Side-chain swaps in an antibody against a stress-response A/B barrel protein

The target is a stress-response A/B barrel domain-containing protein from Actinomycetes: MLEHYVLFAAAEGRDADLETALAEFTDAIAGDCAALHEISWGRNINPSGLQRGFGHGCLARLDDDGLSQYWDHPAHQRLLGQLDELCSERFAMDHHSGIATAATNLETPTTRSTR

The starting binder is an antibody Fv with heavy and light variable domains: VH: EVQLVESGGGLVQPGGSLRLSCAASGFTLDYYWMNWVRQAPGKGLEWVGEIRISVYGDTTHYAESVKGRFTISRDDSKNSLYLQMNSLKTEDTAVYYCARVEYGRGSSERGGRVLDPWGQGTTVTVSS VL: DIVMTQTPLSLSVTPGQPASISCKSSQSLVSSLGNNFLNWVLQKPGQSPQRLIYEASKRFSGVPDRFSGSGSGTDFTLKISRVEAEDVGVYYCMQSFGLITFGQGTKLEIK

The predicted pose of the binder on its target:
């Protein structure tokens, strides 16, 4: 899986418009892009103060080779055309999914992963 | 199939008016910024103007050579783009293309705009 | 407006030989993120223009790898490593940093 993150800093006074655009985008592309497995967006509710002015985010989980289909999708192209008006900054990060195995035996001196 | 088809070209006298149409098929036109580009006989490409997506109505920009005389609009219900040309001059004689703005892969900035597809063009001749 | 100047305005090339086209802008086309917003467009005889290269060096899908773009800031180059008959037409540089403007075009012909 490819994990595709975008953080958005809304332009002054545009938070509600950005939220509308993200909601419309995610509604339009969900189930209409074969390479897209999951997508979500939301407000940044991080309590630590590390927001750096990014008040919203979007996470898309794609096939490892799915970014081109996602990028070219009409809903994504529409969003790109809106973001110049709606945002002052954006930050993007992509990484491949890792698999973590979490299992421990806490009652003995020996600890091991189980699935 | 994604297509753009221009129409409305013809012969018109200097000082006259003409309205060009660009019909989109295979995609929703109001999802995209749209451009008009023209090409005078035997000359290069010249950008005419653009219409953008906006939350509170469409924003337009024009080349200085046509500003105040040309108006770009769209009609979402007809999936069509228009170029209203007023106060036409002989130097407006050209083939007029409409083109869709797309963002190249990996290009999230406004400067990452590319023009694809282009229509086949419609010919405007301004002469007495 | 950003003025785009192409040289040469005309090329005549023997098939299989390389071709090179220069494009200079009146101001820098580089963004604060380091991207160069210079495009190359081809118009084949009797056809509508078609996209070739964006962001100075990125080829669109379906564009042969004999086409390569390079350059930064104000100076850009399109190269064709081995010209083929289907490459004839007029090549335009196009900046998308600001309101779009085109170079004058470079006509490529086969000897």
């Amino acid at each position: 899986m490819l994990e595709h993150y975008v953080l958005f800093a809304a332009a002054e006074g545009r938070d509600a418009d950005l939220e509308t655009a993200l909601a419309e985008f995610t509604d339009a592309i969900a189930g209409d892009c074969a390479a897209l497995h999951e997508i979500s967006w939301g407000r940044n509710i991080n309590p630590s103060g590390l927001q750096r002015g990014f008040g919203h985010g979007c996470l898309a989980r794609l096939d490892d080779d799915g970014l081109s289909q996602y990028w070219d999708h009409p809903a994504h192209q529409r969003l790109l055309g809106q973001l110049d008006e709606l945002c002052s900054e954006r930050f993007a990060m992509d990484h491949h999914s890792g698999i973590a195995t979490a299992a421990t035996n806490l009652e003995t001196p020996t600890t091991r992963s189980t699935r | 199939e994604v297509q753009l088809v221009e129409s409305g070209g013809g012969l018109v006298q200097p000082g006259g008016s003409l309205r060009l149409s660009c019909a989109a098929s295979g995609f929703t036109l109001d999802y995209y910024w749209m451009n008009w580009v023209r090409q005078a006989p035997g000359k290069g490409l010249e950008w005419v103007g653009e219409i953008r997506i906006s939350v509170y109505g469409d924003t337009t920009h024009y080349a200085e050579s046509v500003k105040g005389r040309f108006t770009i609009s769209r009609d979402d219900s007809k999936n069509s783009l228009y170029l209203q040309m007023n106060s036409l001059k002989t130097e407006d004689t050209a083939v007029y293309y409409c083109a869709r703005v797309e963002y190249g892969r990996g290009s999230s900035e406004r400067g990452g705009r590319v023009l694809d597809p282009w229509g086949q063009g419609t010919t405007v001749t301004v002469s007495s | 407006d950003i003025v785009m100047t192409q040289t040469p305005l005309s090329l005549s090339v023997t098939p299989g030989q390389p071709a090179s086209i220069s494009c200079k802008s009146s101001q820098s086309l580089v963004s604060s993120l380091g991207n160069n917003f210079l495009n190359w467009v081809l118009q084949k005889p009797g056809q509508s223009p078609q996209r070739l290269i964006y962001e100075a060096s990125k080829r669109f899908s379906g564009v042969p790898d004999r086409f390569s773009g390079s350059g930064s800031g104000t100076d850009f180059t399109l190269k064709i490593s081995r010209v083929e008959a289907e490459d004839v037409g007029v090549y335009y540089c196009m900046q998308s940093f600001g309101l779009i403007t085109f170079g004058q075009g470079t006509k490529l012909e086969i000897k």

Binder residues carry the prefix H: for the heavy chain or L: for the light chain, and target residues have no prefix. Numbering runs sequentially along each chain and follows no antibody scheme. Every structure and binding effect here is computed, and none is measured.

The site is mostly helical, running from S68 to E85, with D17 and the strand residue R90 also taking part. In the starting model, CDR-H1 meets P74, Q77, R78 and G81, while CDR-H2 reaches D17, R78, G81 and E85. CDR-H3 stretches from the surroundings of W71 to D84 and R90. Each variant is built on, and compared with, the best design so far, called the template.

The first variant combines H:R105→K and H:R110→K in CDR-H3, and computed binding goes down sharply. In the template, H:R105 lies against S68 and W71 and forms a salt bridge with D72, while H:R110 pairs with D84. Lysine keeps the charge but lacks arginine's flat, hydrogen-bonding guanidinium group, so charge alone seems insufficient. The variant cannot be placed reliably on the target, and neither swap can be blamed separately.

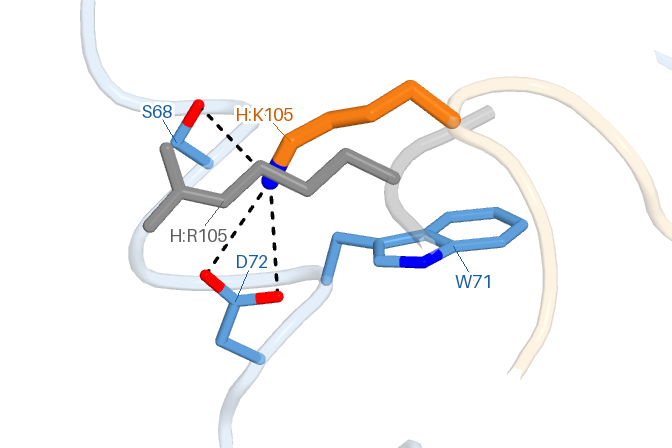
H:R105→K beside S68, W71 and D72, with the old side chain in gray, the new one in orange and target residues in blue. Throughout, dashed lines are the polar contacts of just the one model drawn; the description keeps to bonds found in a majority of the models.

With H:S107→F, also in CDR-H3, the antibody is predicted to bind worse. The serine only grazes W71, and the phenylalanine finds no lasting partner. New contacts appear elsewhere, including a salt bridge from H:R52 to E85, but H:E102 loses its packing against Q77 and H:R110 its packing against D84. The ring may disturb the loop without contributing anything itself.

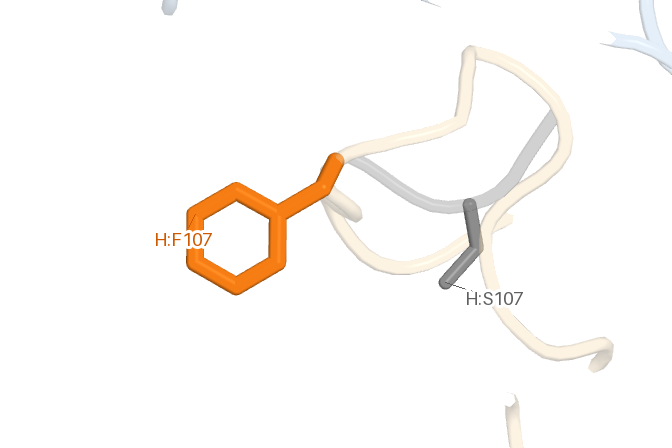
H:S107→F, with the old binder laid onto the new pose and no target residue close enough to draw.

Computed binding goes up with H:G104→P in CDR-H3. Glycine and proline both make a backbone hydrogen bond to W71, so the contact changes lie around them. H:R105 now meets L67 and hydrogen-bonds to S68, and H:S108 settles against W71, although H:E102 leaves Q77 and H:R110 loses its salt bridge with D84. Proline restricts the backbone and may hold the loop in a shape that suits this surface. This variant becomes the template.

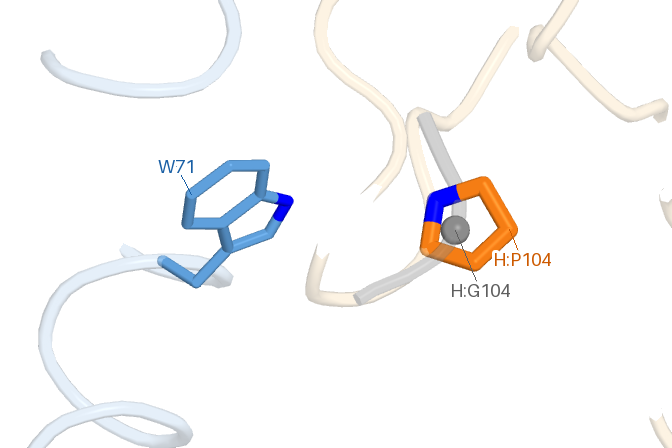
H:G104→P beside the target's W71.

The next variant carries H:R105→F and is predicted to bind far worse. The arginine rests against L67 and W71 and hydrogen-bonds to S68. Phenylalanine could suit the nonpolar neighbors, but it removes a positive charge and cannot form a side-chain hydrogen bond. With no dependable model of the complex, the cause remains uncertain.

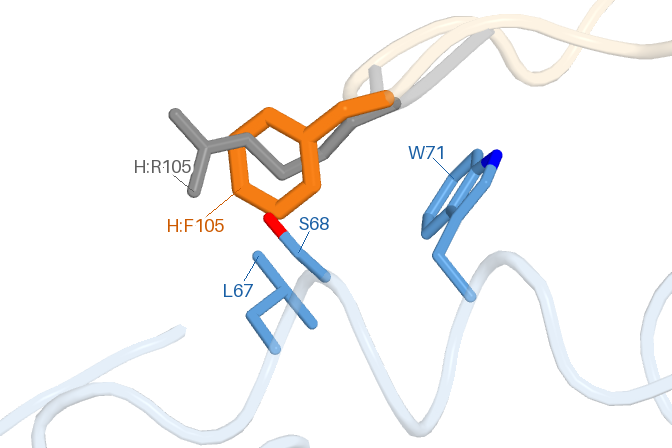
H:R105→F laid onto the earlier design's pose, near L67, S68 and W71.

Pairing H:Y56→F in CDR-H2 with H:G106→P in CDR-H3 sends computed binding steeply down. In the template, H:Y56 hydrogen-bonds to D17 and H:G106 just brushes W71. One swap removes a hydroxyl and the other constrains a flexible backbone. Either could matter, and the variant's placement is too uncertain to tell them apart.

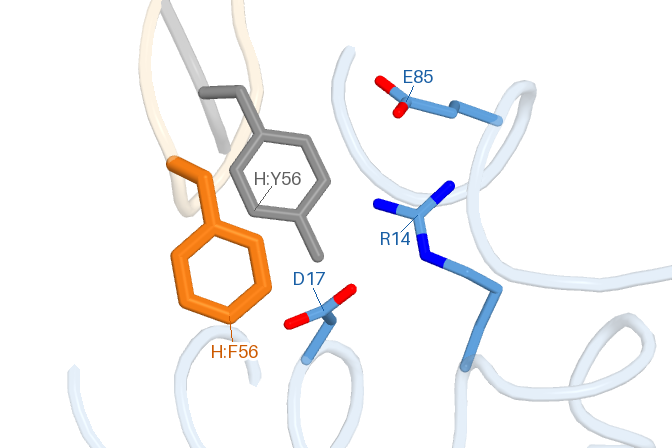
H:Y56→F with the target's R14, D17 and E85.

The CDR-H1 swap H:W33→S is predicted to make the antibody bind better. The tryptophan covers G81 and hydrogen-bonds to its backbone, whereas the serine has no persistent target contact. A backbone hydrogen bond between H:R110 and D84 also disappears. These losses do not explain the gain, though a smaller residue might give neighboring loops room to settle. H:S33 joins H:P104 in the template.

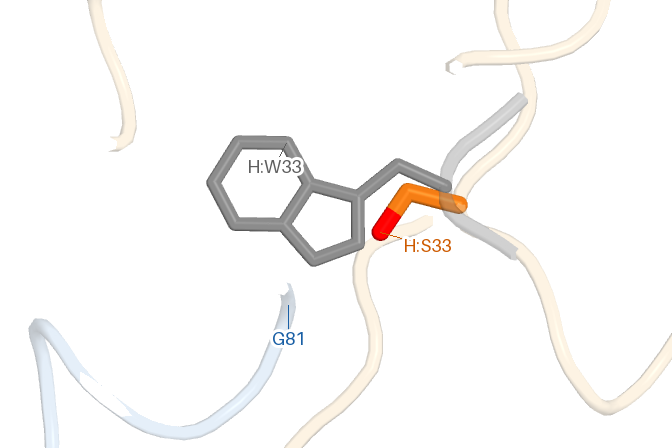
H:W33→S beside the target's G81.

On this updated template, H:R105→F is tried again, and computed binding falls a long way. This time the ring can be located, lying against L67, S68 and W71. The arginine's hydrogen bond to S68 is gone, however, and H:S108 no longer rests on W71. Aromatic contact apparently does not repay those losses in this version of the loop.

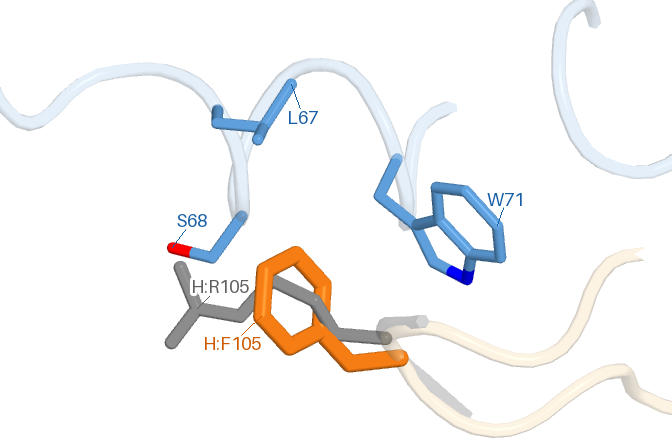
H:R105→F with L67, S68 and W71.

A variant with both H:S107→W and H:S108→D is predicted to bind much worse. The template's H:S107 hardly reaches W71, but H:S108 sits against it and makes a backbone hydrogen bond to R90. No trustworthy arrangement emerges for the variant. Added bulk, added negative charge or both may be hard to fit into this part of CDR-H3.

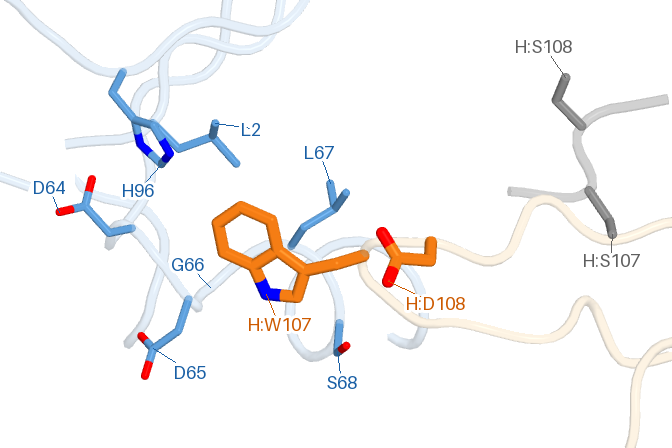
H:S107→W and H:S108→D laid onto the earlier design's pose, near target residues including D64, D65, L67 and S68.

In CDR-H2, H:I53→F brings computed binding down. Isoleucine touches both R78 and Q82, which lie about a helical turn apart, while phenylalanine keeps only R78. The compact, branched side chain probably fits between them better than a flat ring does.

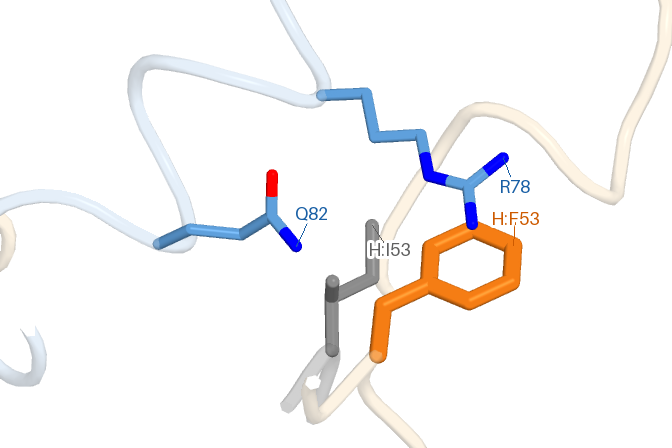
H:I53→F beside R78 and Q82.

When H:I53→Q is combined with H:G106→V, computed binding drops heavily. Glutamine puts a polar amide where isoleucine meets R78 and Q82, and valine adds a branched side chain where glycine skims W71. The bound arrangement is unresolved, so the new contacts are unknown and the loss cannot be divided between the swaps.

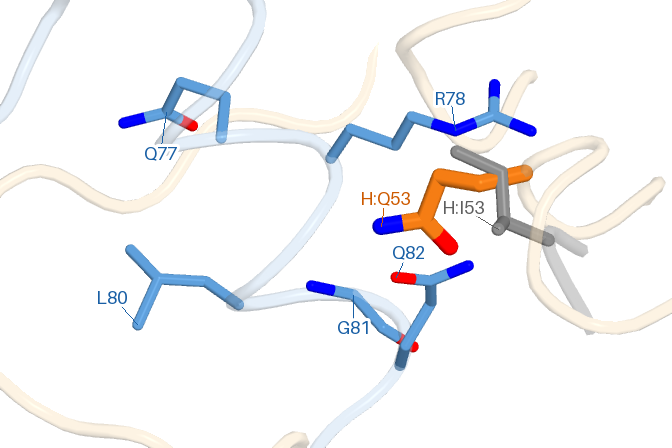
H:I53→Q laid onto the earlier design's pose, with Q77, R78, L80, G81 and Q82.

The variant carrying H:S54→K in CDR-H2 and H:S108→G in CDR-H3 is predicted to bind worse. H:S54 hydrogen-bonds to E85, but the lysine forms no salt bridge in its place and only brushes Q82. The glycine keeps the backbone bond to R90 while giving up the serine's contact with W71. Nearby, H:V55 trades D17 for Q82 and E85, and H:I53 loses Q82. Each swap removes an interaction, so both may contribute.

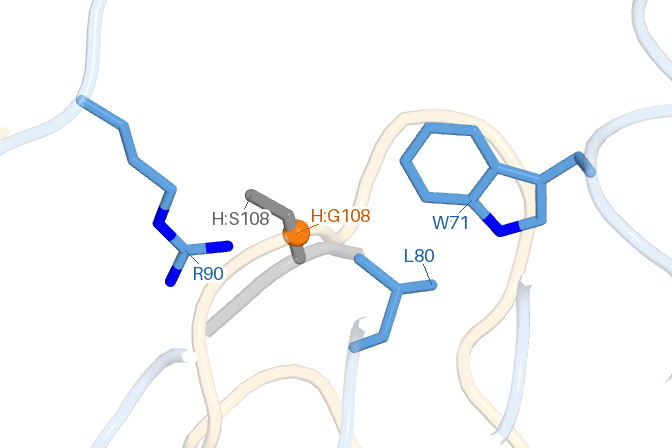
H:S108→G with W71, L80 and R90.

With H:G106→S alone, computed binding goes far down. Glycine's faint contact with W71 gives way to no stable contact, while H:R110 regains a backbone hydrogen bond to D84. These small changes do not account for so large an effect. Glycine can adopt backbone angles that are costly for other residues, and the loop may need that freedom here.

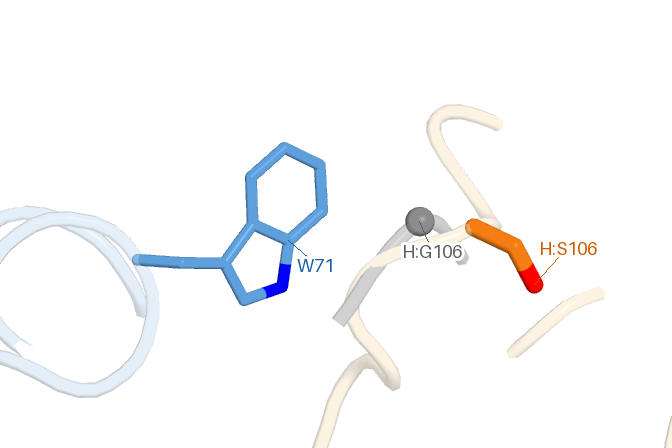
H:G106→S beside the target's W71.

Combining H:E102→Q with H:R105→F in CDR-H3 gives a variant that is predicted to bind better. The template's H:E102 sits close to D72, a like charge, whereas neutral glutamine lightly touches D72 and Q77. H:F105 again lies against L67, S68 and W71, without the arginine's hydrogen bond to S68. H:S107 gains a backbone hydrogen bond to W71 as H:Y103 loses one.

Since H:R105→F alone is strongly unfavorable on the same template, H:E102→Q makes the difference when the phenylalanine is present. One reading is that arginine offsets the repulsion between H:E102 and D72, and becomes replaceable once the glutamate is neutralized. The effect of the glutamine alone is untested. Both swaps enter the template.

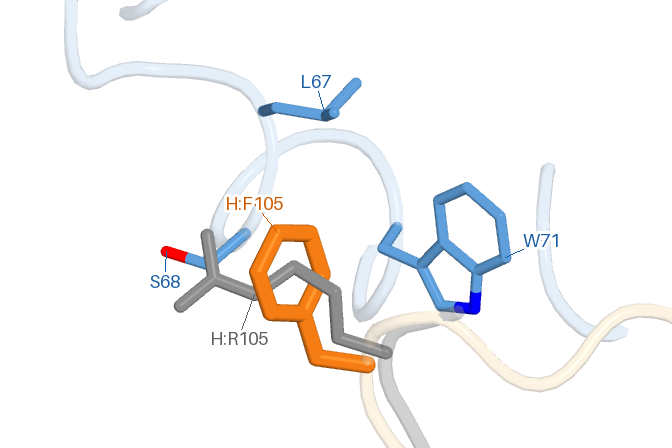
H:R105→F among L67, S68 and W71.

The single swap H:G106→V lowers computed binding greatly. Where glycine is just within reach of W71, valine meets A28 in a shifted pose, and the backbone bond from H:S107 to W71 is lost. As with serine, a side chain at this position seems to interfere with the loop's shape, and the new nonpolar contact does not compensate.

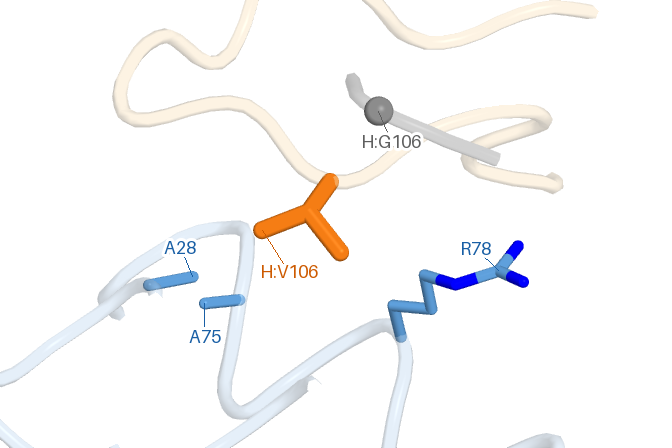
H:G106→V with the old binder laid onto the new pose, near A28, A75 and R78.

After H:V55→K in CDR-H2, computed binding is about unchanged. Valine lies against D17 and L86, while lysine forms a salt bridge with E24. H:R52 also gains a salt bridge with D84, but H:Y56 loses its hydrogen bond to D17. The gains and losses appear to cancel, and the template keeps its valine.

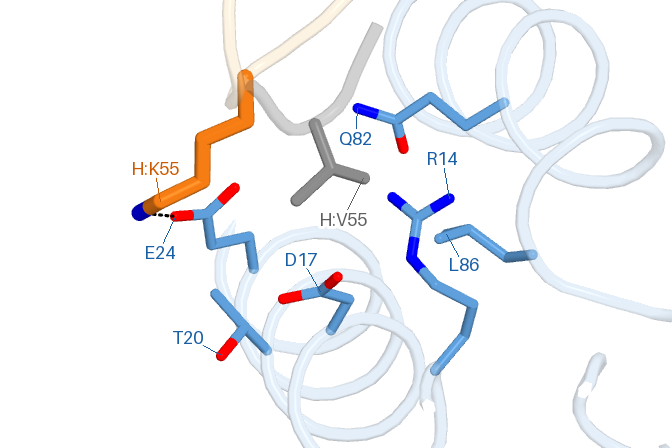
H:V55→K with R14, D17, T20, E24, Q82 and L86.

The best design of the series carries H:W33→S, H:E102→Q, H:G104→P and H:R105→F. It is predicted to bind far better than the starting antibody, and its interface is modelled with confidence.

Its sequence is: VH: EVQLVESGGGLVQPGGSLRLSCAASGFTLDYYSMNWVRQAPGKGLEWVGEIRISVYGDTTHYAESVKGRFTISRDDSKNSLYLQMNSLKTEDTAVYYCARVQYPFGSSERGGRVLDPWGQGTTVTVSS VL: DIVMTQTPLSLSVTPGQPASISCKSSQSLVSSLGNNFLNWVLQKPGQSPQRLIYEASKRFSGVPDRFSGSGSGTDFTLKISRVEAEDVGVYYCMQSFGLITFGQGTKLEIK

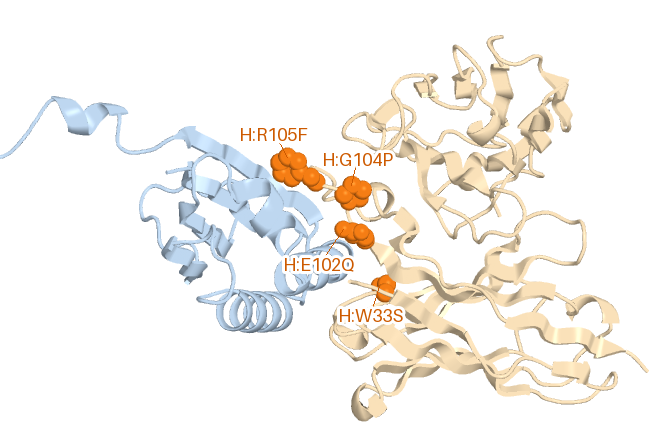
The whole final complex, with the target in pale blue, the binder in pale orange and the side chains that differ from the start as orange spheres.

Against this target, the predictions favor an interface carried by the heavy chain, with CDR-H3 fitted around W71. The backbones of H:P104 and H:S107 hydrogen-bond to that tryptophan, while H:F105 and H:S108 lie against it. H:S108 also reaches R90, H:Y103 engages Q77, L80 and G81, and H:R110 meets D84. The preferred loop has proline at H:104, glycine at H:106 and small serines at H:107 and H:108. Phenylalanine at H:105 is favored only alongside neutral glutamine at H:102, near the acidic D72.

Elsewhere, H:Y31 and H:Y32 cover the helix around P74, and a small serine is preferred to tryptophan at H:33. The favored CDR-H2 keeps a branched aliphatic residue at H:53 against R78 and Q82, with hydroxyl-bearing residues at H:54 and H:56 facing E85 and D17, though those two are varied only in paired swaps. H:55 accepts valine or lysine. The predictions argue against replacing H:G106, putting bulky rings at H:53 or H:107, and removing the arginine at H:105 while H:102 remains acidic.